# Designing a minibinder against an MqsR family toxin

The target is a bacterial type II toxin-antitoxin system MqsR family toxin.

Target sequence: MTRTKPYYSKKQIVNLLRKGRVYVTDEALYSAEDAFGWNLEDIKNALMRLMPKHWYKSEPRFDNPKIWVDYYRARNIMGENIYTHFYVEEDILIIDSFKEL

Starting binder sequence: QNVRLRMTPERLAEKIVANEELMGSMPIETPEQREAARRIRERLEALEEFYRRTVARGGRIDREEFERLRRQLQRAWWDLIAARREARRRAR

This is the structural model for those sequences.
């Protein structure tokens, strides 16, 4: 059965972001700086703006299929077009990729 | 080349603050978790000291030292995540 909506709700993502329960990988951080000139606060602000319409798939992690990854392709977020994917592990939102679409 | 030069003292300070915020957001409940958290704090102290030395030297980032410290901090975070995951597994 194929999913019709994000695995992680916007409410869940926003809650984790507001609590500071976010870990942006070094790779995602560097890519966002390179593509957009964005710092960590900018990345968090962009994530807050993601909507279900920007989501395009969810897949289990290959190396830990108990963990689901949400994939977003979002146009016109803070003036940029972004690709990001992330998951939640132990109540930490882990931003694994964040780059130009 | 721009990627290699983008880390600045300001961004380093932001990274330190974000890691402190993440640590403060979580309960640390088991001896294994407390040890992992201690190692994260130790690595953050090292990064904070690196920040102070960098500022004292005019803000030029020693890339090799920064990459080493960043990797050590990342490993410490994954150790905490693993300890939390194991504690939840045993609680079932």
């Amino acid at each position: 059965m194929t999913r019709t909506k994000p695995y992680y709700s916007k409410k869940q993502i926003v809650n984790l972001l507001r609590k500071g329960r976010v870990y942006v990988t070094d790779e995602a951080l560097y890519s966002a700086e390179d593509a957009f000139g964005w710092n960590l606060e900018d990345i968090k602000n962009a994530l807050m703006r993601l909507m279900p319409k920007h989501w395009y798939k969810s897949e289990p992690r290959f190396d830990n299929p108990k963990i689901w990854v949400d994939y977003y392709r979002a146009r016109n977020i803070m003036g940029e077009n972004i690709y990001t994917h992330f998951y939640v592990e132990e109540d930490i939102l882990i931003i694994d990729s964040f780059k130009e679409l | 080349q721009n990627v290699r030069l983008r880390m600045t003292p300001e961004r380093l300070a932001e990274k330190i603050v974000a890691n402190e915020e993440l640590m403060g957001s979580m309960p640390i409940e088991t001896p294994e978790q407390r040890e992992a958290a201690r190692r994260i704090r130790e690595r953050l102290e090292a990064l904070e000291e690196f920040y102070r030395r960098t500022v004292a030297r005019g803000g030029r980032i020693d890339r090799e030292e920064f990459e080493r410290l960043r990797r050590q901090l990342q490993r410490a975070w994954w150790d905490l995540i693993a300890a939390r995951r194991e504690a939840r597994r045993r609680a079932r």

All structures and effects on binding described here are inferred by computation, not observed in experiments.

## Charged contacts on helix 3

How does the starting binder, our first parent, respond to p.Arg84Tyr with p.Arg85His in helix 3? Predicted binding is greatly reduced. In the parent, Arg84 rests against the target's Glu90, near the like-charged Arg21, and Arg85 forms a salt bridge with target Glu89. The mutant cannot be placed reliably on the target, and neither edit can be blamed separately.

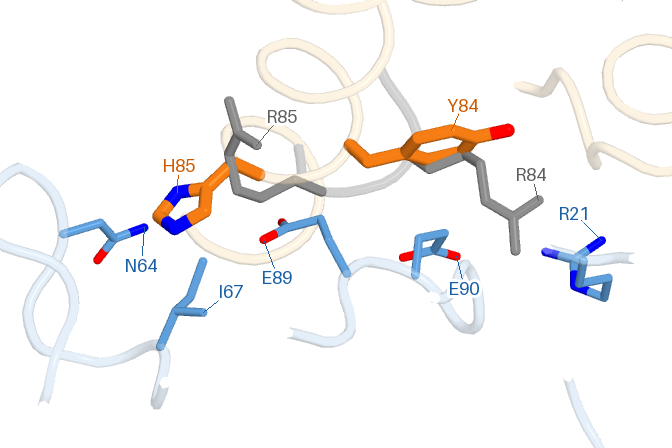
Edits p.Arg84Tyr and p.Arg85His near target Arg21, Glu89 and Glu90, with old side chains gray, new ones orange and target residues blue. Each close-up shows one of several predicted models, with close polar atoms joined by dashes; some don't hold up in repeat predictions, and the text doesn't count them.

What does p.Arg70Tyr do, earlier in the same helix? It is expected to reduce affinity sharply. Binder Arg70 lies against target Asp26 and Tyr30, making a salt bridge to the first and a hydrogen bond to the second. Tyrosine cannot supply that charge, which may be why the mutant finds no dependable binding position.

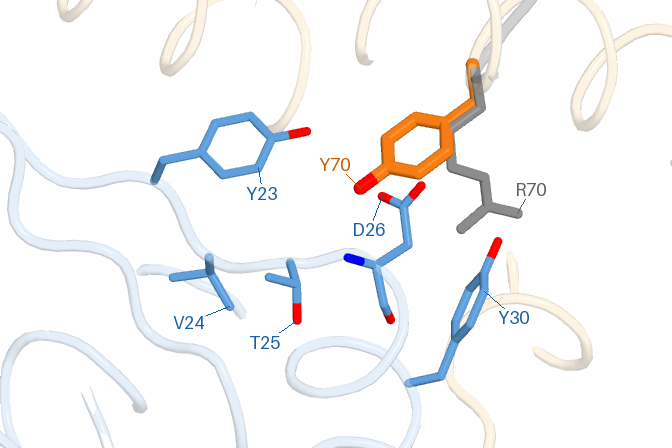
Edit p.Arg70Tyr overlaid on the parent's pose, near target Asp26 and Tyr30.

What follows from reversing a helix 3 charge with p.Arg85Asp? The result is a large predicted loss. The mutant's placement is uncertain, but an acid replaces the arginine that paired with target Glu89. Repulsion from Glu89 and neighbouring Glu90 is a plausible cause.

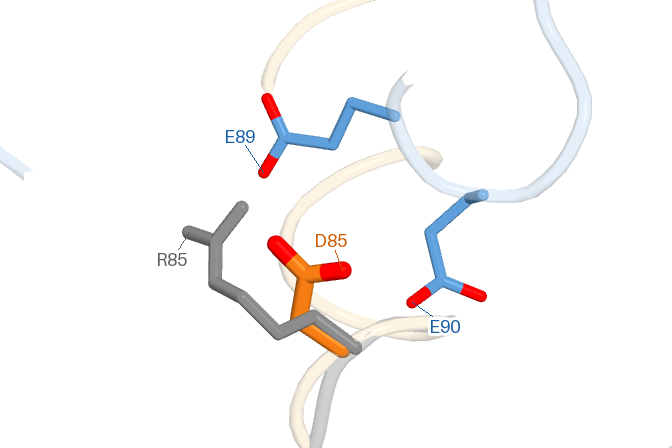
Edit p.Arg85Asp overlaid on the parent's pose, beside target Glu89 and Glu90.

## The patch around target Tyr23 and its flanks

How do p.Met26Trp, in the loop after helix 1, and p.Trp77Ile, in helix 3, fare together? This mutant is predicted to bind more weakly. Binder Met26 touches target Arg21 and Ile92, whereas Trp26 keeps only Ile92. Ile77 still meets target Tyr23. The binder's Ser25 and Ile81 also lose packing, suggesting that the bulky Trp26 disturbs its surroundings, though its effect is not isolated.

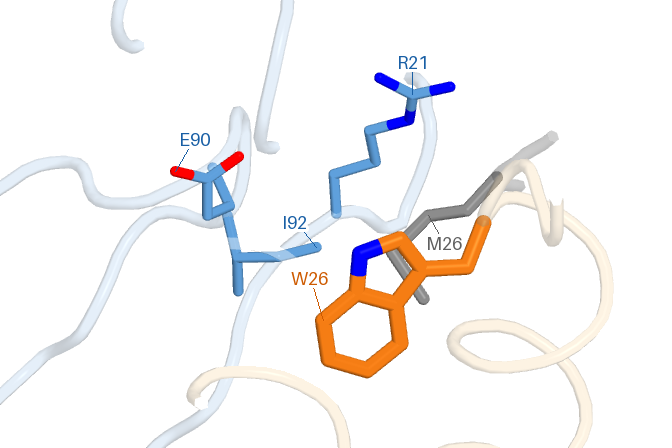
Edit p.Met26Trp with target Arg21, Glu90 and Ile92.

What happens when p.Trp78Phe exchanges one aromatic side chain for another in helix 3? Predicted binding is greatly improved, and this mutant becomes the parent. Trp78 contacts target Ile94, while Phe78 reaches both Ile94 and Tyr23. Binder Gln74 gains hydrogen bonds to target Tyr23 and the Asp26 backbone, although binder Arg6 loses contact with target Glu33. The smaller ring may let the helix settle more snugly.

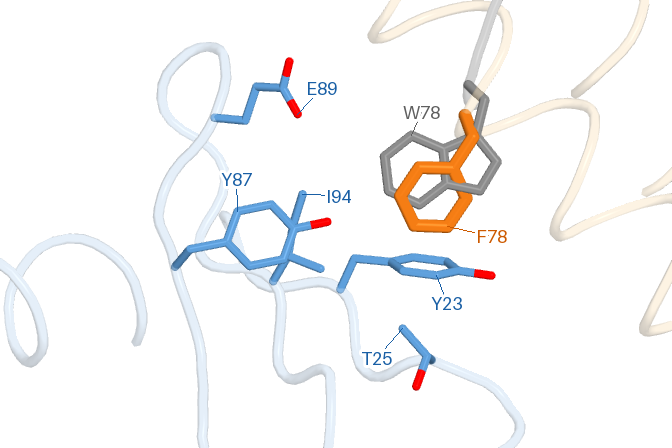
Edit p.Trp78Phe among target Tyr23, Tyr87 and Ile94.

Where does the helix 1 pair p.Arg11Asn and p.Ser25Gln lead? By the model, the mutant is far less likely to bind. The parent's Arg11 leans on target Asn39, and its Ser25 holds target Arg21 through packing and hydrogen bonds. Shortening one side chain or enlarging the other could spoil these fits, but no trustworthy complex emerges to show which.

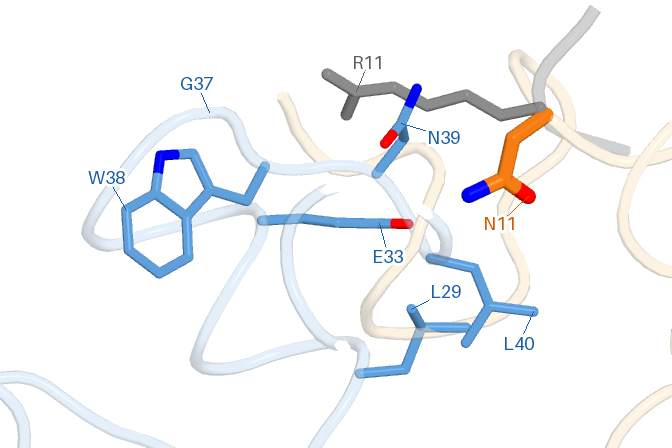
Edit p.Arg11Asn overlaid on the parent's pose, near target Glu33 and Asn39.

Back in helix 3, what is the effect of p.Phe78Ile? Predicted affinity falls steeply. Phe78 sits against target Tyr23 and Ile94, and with isoleucine there the binder has no well-defined placement. Hydrophobicity alone seems insufficient, since a short, branched side chain lacks the reach and flat face of the ring.

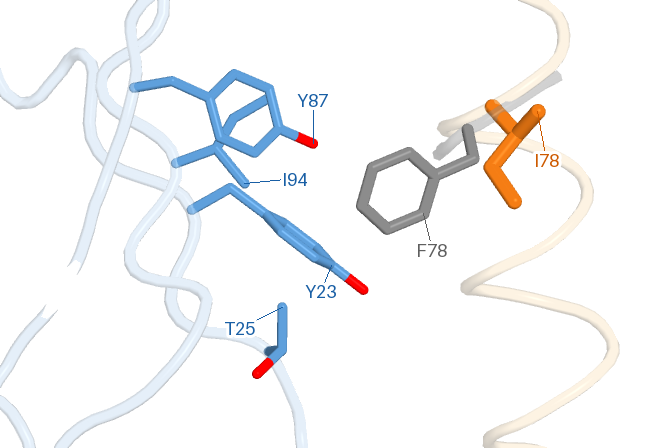
Edit p.Phe78Ile beside target Tyr23 and Ile94.

What comes of two loop edits, p.Arg4Tyr and p.Met26Leu? Together they are expected to enhance affinity, and both are carried forward. Binder Arg4 only grazes target Asp34, whereas Tyr4 lies against target Tyr30. Leu26 preserves the contacts with target Arg21 and Ile92. New hydrogen bonds also join binder Gln74 to target Glu27 and binder Arg84 to the backbone of target Glu90. The added aromatic packing may help, but the gain belongs to the pair.

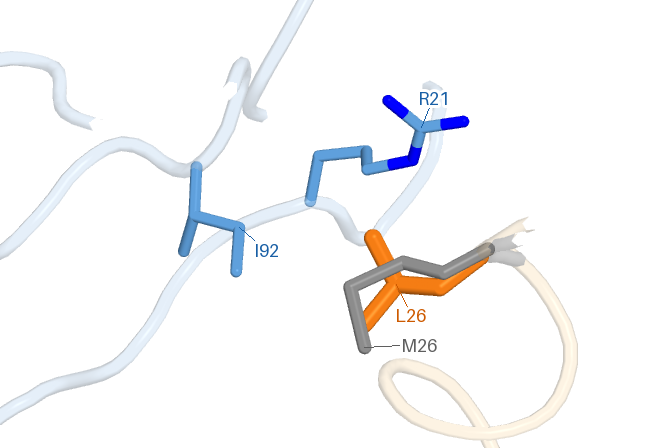
Edit p.Met26Leu with target Arg21 and Ile92.

How does helix 3 take p.Arg71Lys, p.Gln74Glu and p.Trp77Ile at once? The mutant is predicted to bind more tightly and becomes the parent. Lys71, like the arginine, merely brushes target Asp26, and Ile77 retains the packing against target Tyr23. Glu74 keeps the hydrogen bonds to Tyr23 and the Asp26 backbone, but loses the one to target Glu27 and puts negative charge near Asp26. Binder Ser25 also gives up a hydrogen bond to target Arg21. These contacts do not explain the gain.

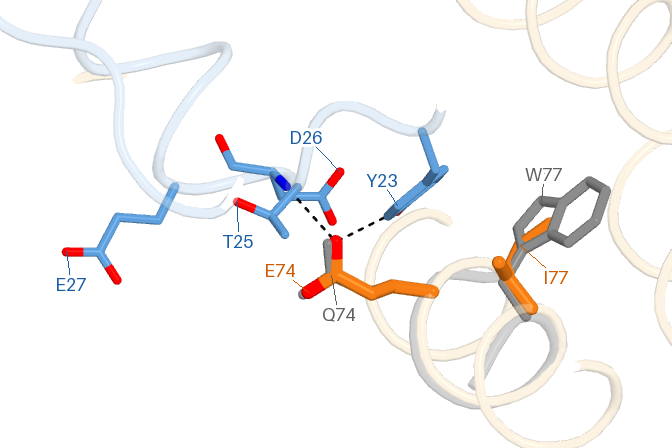
Edits p.Gln74Glu and p.Trp77Ile near target Tyr23, Asp26 and Glu27.

What if p.Arg11Met in helix 1 accompanies p.Ile77Glu in helix 3? A large predicted loss follows. In this parent, Arg11 has a salt bridge to target Glu33 and touches Asn39, while Met11 contacts target Tyr30 instead. Glu77 hydrogen-bonds to target Tyr23 but approaches the acidic Asp26, and binder Glu74 loses its hold on Tyr23. The missing bridge, the crowded negative charges or both could be responsible.

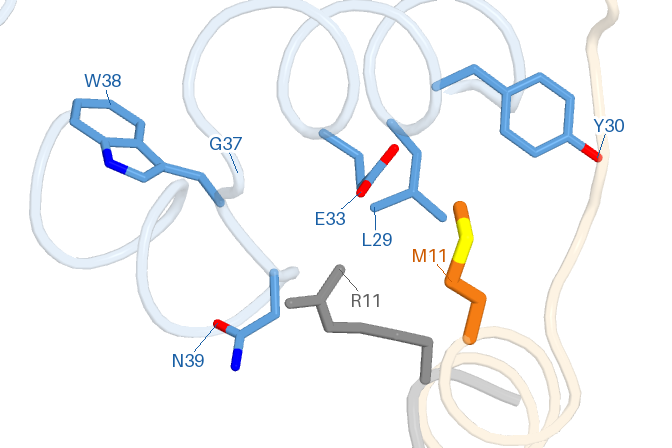
Edit p.Arg11Met with target Tyr30, Glu33 and Asn39.

What about two isoleucines in helix 3, p.Phe66Ile and p.Phe78Ile? They are expected to reduce affinity greatly. The parent's Phe66 meets target Tyr30, and its Phe78 meets target Tyr23 and Ile94. Neither isoleucine keeps a stable contact. Because p.Phe78Ile alone causes a large predicted loss in an earlier parent, the cost at position 66 remains unclear.

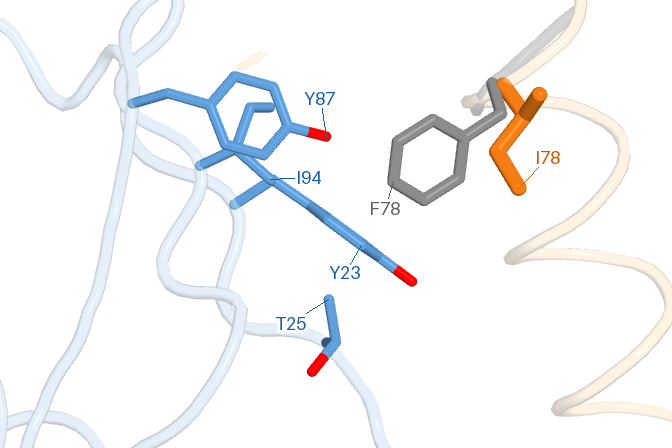
Edit p.Phe78Ile among target Tyr23, Thr25, Tyr87 and Ile94.

## Helix 1 and the polar rim

How does helix 1 respond to p.Glu14Phe with p.Asn19Pro? This mutant is predicted to bind much more weakly. Binder Glu14 rests on target Asn39 and binder Asn19 skims target Tyr23, but neither replacement holds a lasting contact. The salt bridge from binder Lys15 to target Asp26 also disappears as nearby contacts shift. Proline, which lacks a backbone hydrogen-bond donor, may distort the helix, although it is not tested alone.

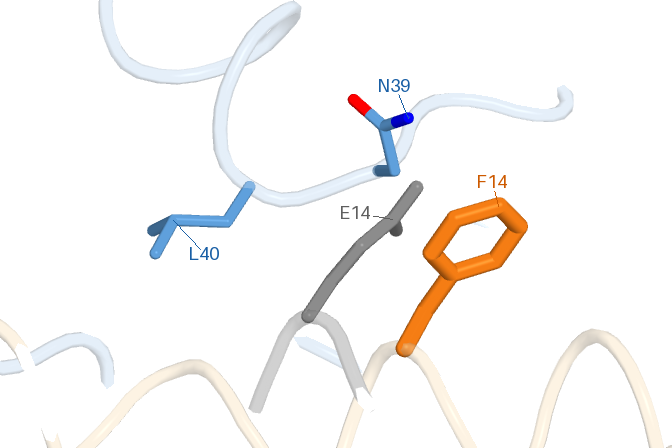
Edit p.Glu14Phe beside target Asn39 and Leu40.

What do p.Ser25Lys in helix 1 and p.Glu74Arg in helix 3 bring? By the model, binding becomes far less likely. Lys25 keeps the backbone hydrogen bond to target Arg21 but shifts its packing to target Gly20. Arg74 gains a salt bridge to target Glu27 while abandoning Tyr23, Thr25 and Asp26, and binder Leu22 parts from target Ile92. One new charge pair apparently cannot offset these losses.

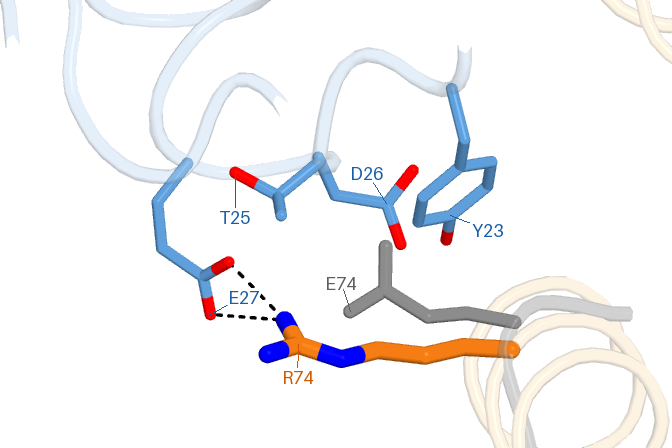
Edit p.Glu74Arg with target Tyr23, Thr25, Asp26 and Glu27.

What does p.Arg85Tyr do near the end of helix 3? Predicted binding is essentially unchanged, and the parent stays. Tyr85 loses the salt bridge to target Glu89 but still lies against Glu90. The bridge thus looks dispensable here, which fits repulsion as the reason for the predicted loss with aspartate.

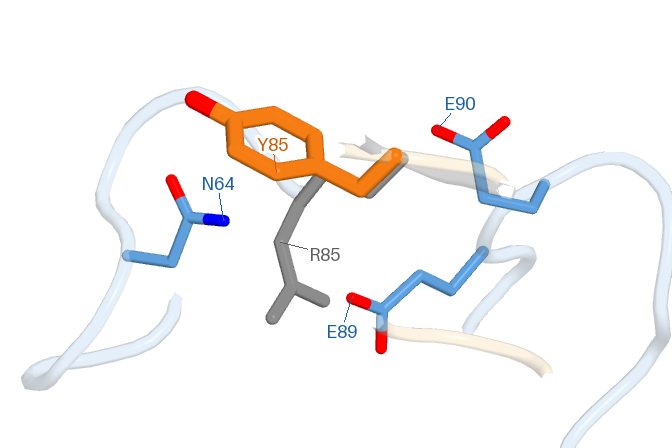
Edit p.Arg85Tyr near target Asn64, Glu89 and Glu90.

How does p.Glu14Leu fare in helix 1? It leaves expected affinity about the same and is not kept. Leucine touches target Asn39 as glutamate does, so this contact seems not to need a charge. Elsewhere, binder Arg70 gains a hydrogen bond to target Tyr30, while binder Met7, Arg11 and Phe66 lose some packing.

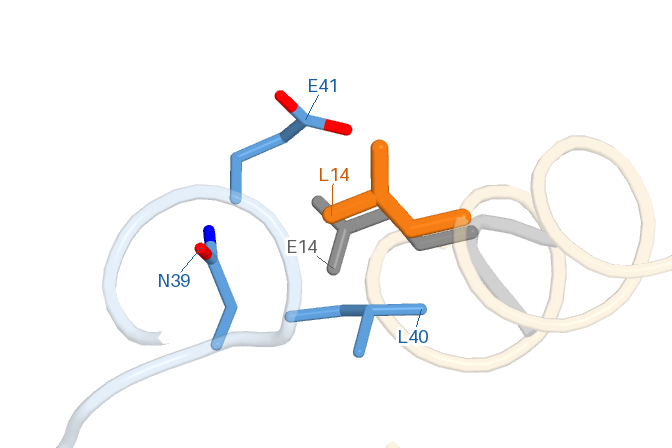
Edit p.Glu14Leu beside target Asn39, Leu40 and Glu41.

What results from p.Glu21Arg in helix 1 with p.Gln33Ala in helix 2? There is no clear predicted gain or loss, so the parent remains. Binder Arg21 still touches target Gly20 and adds a hydrogen bond to the backbone of target Arg18, perhaps offset by its closeness to the target's positive Lys44. Binder position 33 makes no lasting target contact with either side chain.

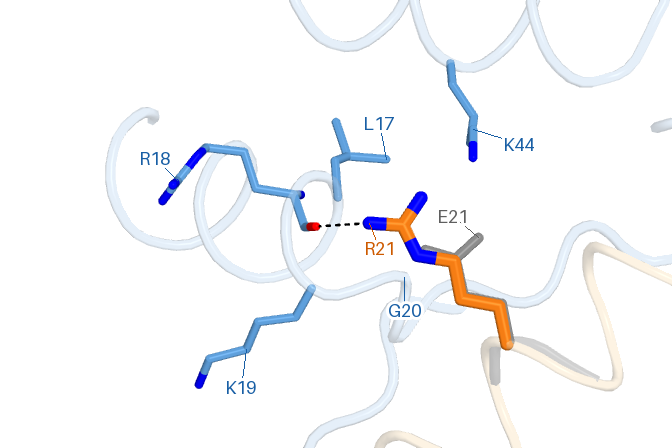
Edit p.Glu21Arg near target Arg18, Gly20 and Lys44.

## The interface as a whole

The best design overall carries p.Arg4Tyr, p.Met26Leu, p.Arg71Lys, p.Gln74Glu, p.Trp77Ile and p.Trp78Phe. It is predicted to bind much more tightly than the starting binder, with a confidently modelled interface.

Final binder sequence: QNVYLRMTPERLAEKIVANEELMGSLPIETPEQREAARRIRERLEALEEFYRRTVARGGRIDREEFERLRKQLERAIFDLIAARREARRRAR

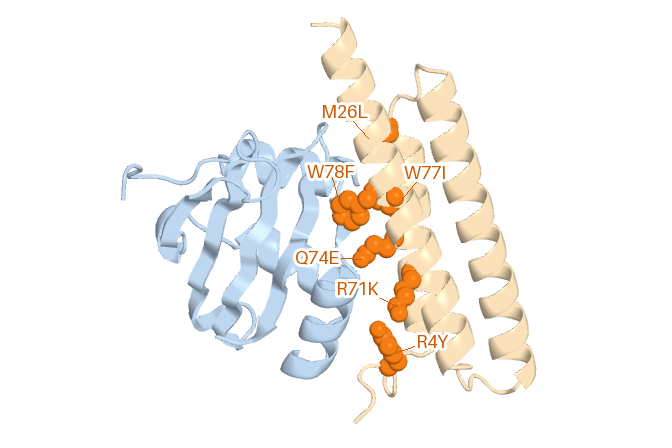
The final complex, with the target pale blue, the binder pale orange and side chains that differ from the start as orange spheres.

The predictions favor a close hydrophobic fit over target Tyr23, Ile92 and Ile94. The clearest preference is at binder position 78, where phenylalanine outperforms both tryptophan and isoleucine. The binder's Leu22, Leu26, Ile77 and Ile81 complete this patch, while its aromatic Tyr4 and Phe66 cover target Tyr30, though none of these is tested alone.

Among polar contacts, the predictions favor binder Arg70 opposite target Asp26, and glutamate or glutamine at binder position 74 to hydrogen-bond with target Tyr23 and the Asp26 backbone. The best design also retains a small Ser25 against target Arg21, and salt bridges from its Arg11, Lys15 and Arg88 to target Glu33, Asp26 and Glu90, respectively. Binder positions 14, 21 and 85 tolerate some variation.

The model disfavors aspartate at binder position 85, tyrosine at 70 and isoleucine at 78. With less certainty, because they come from combined edits, its results also argue against tryptophan at 26, arginine at 74, glutamate at 77 and proline within helix 1.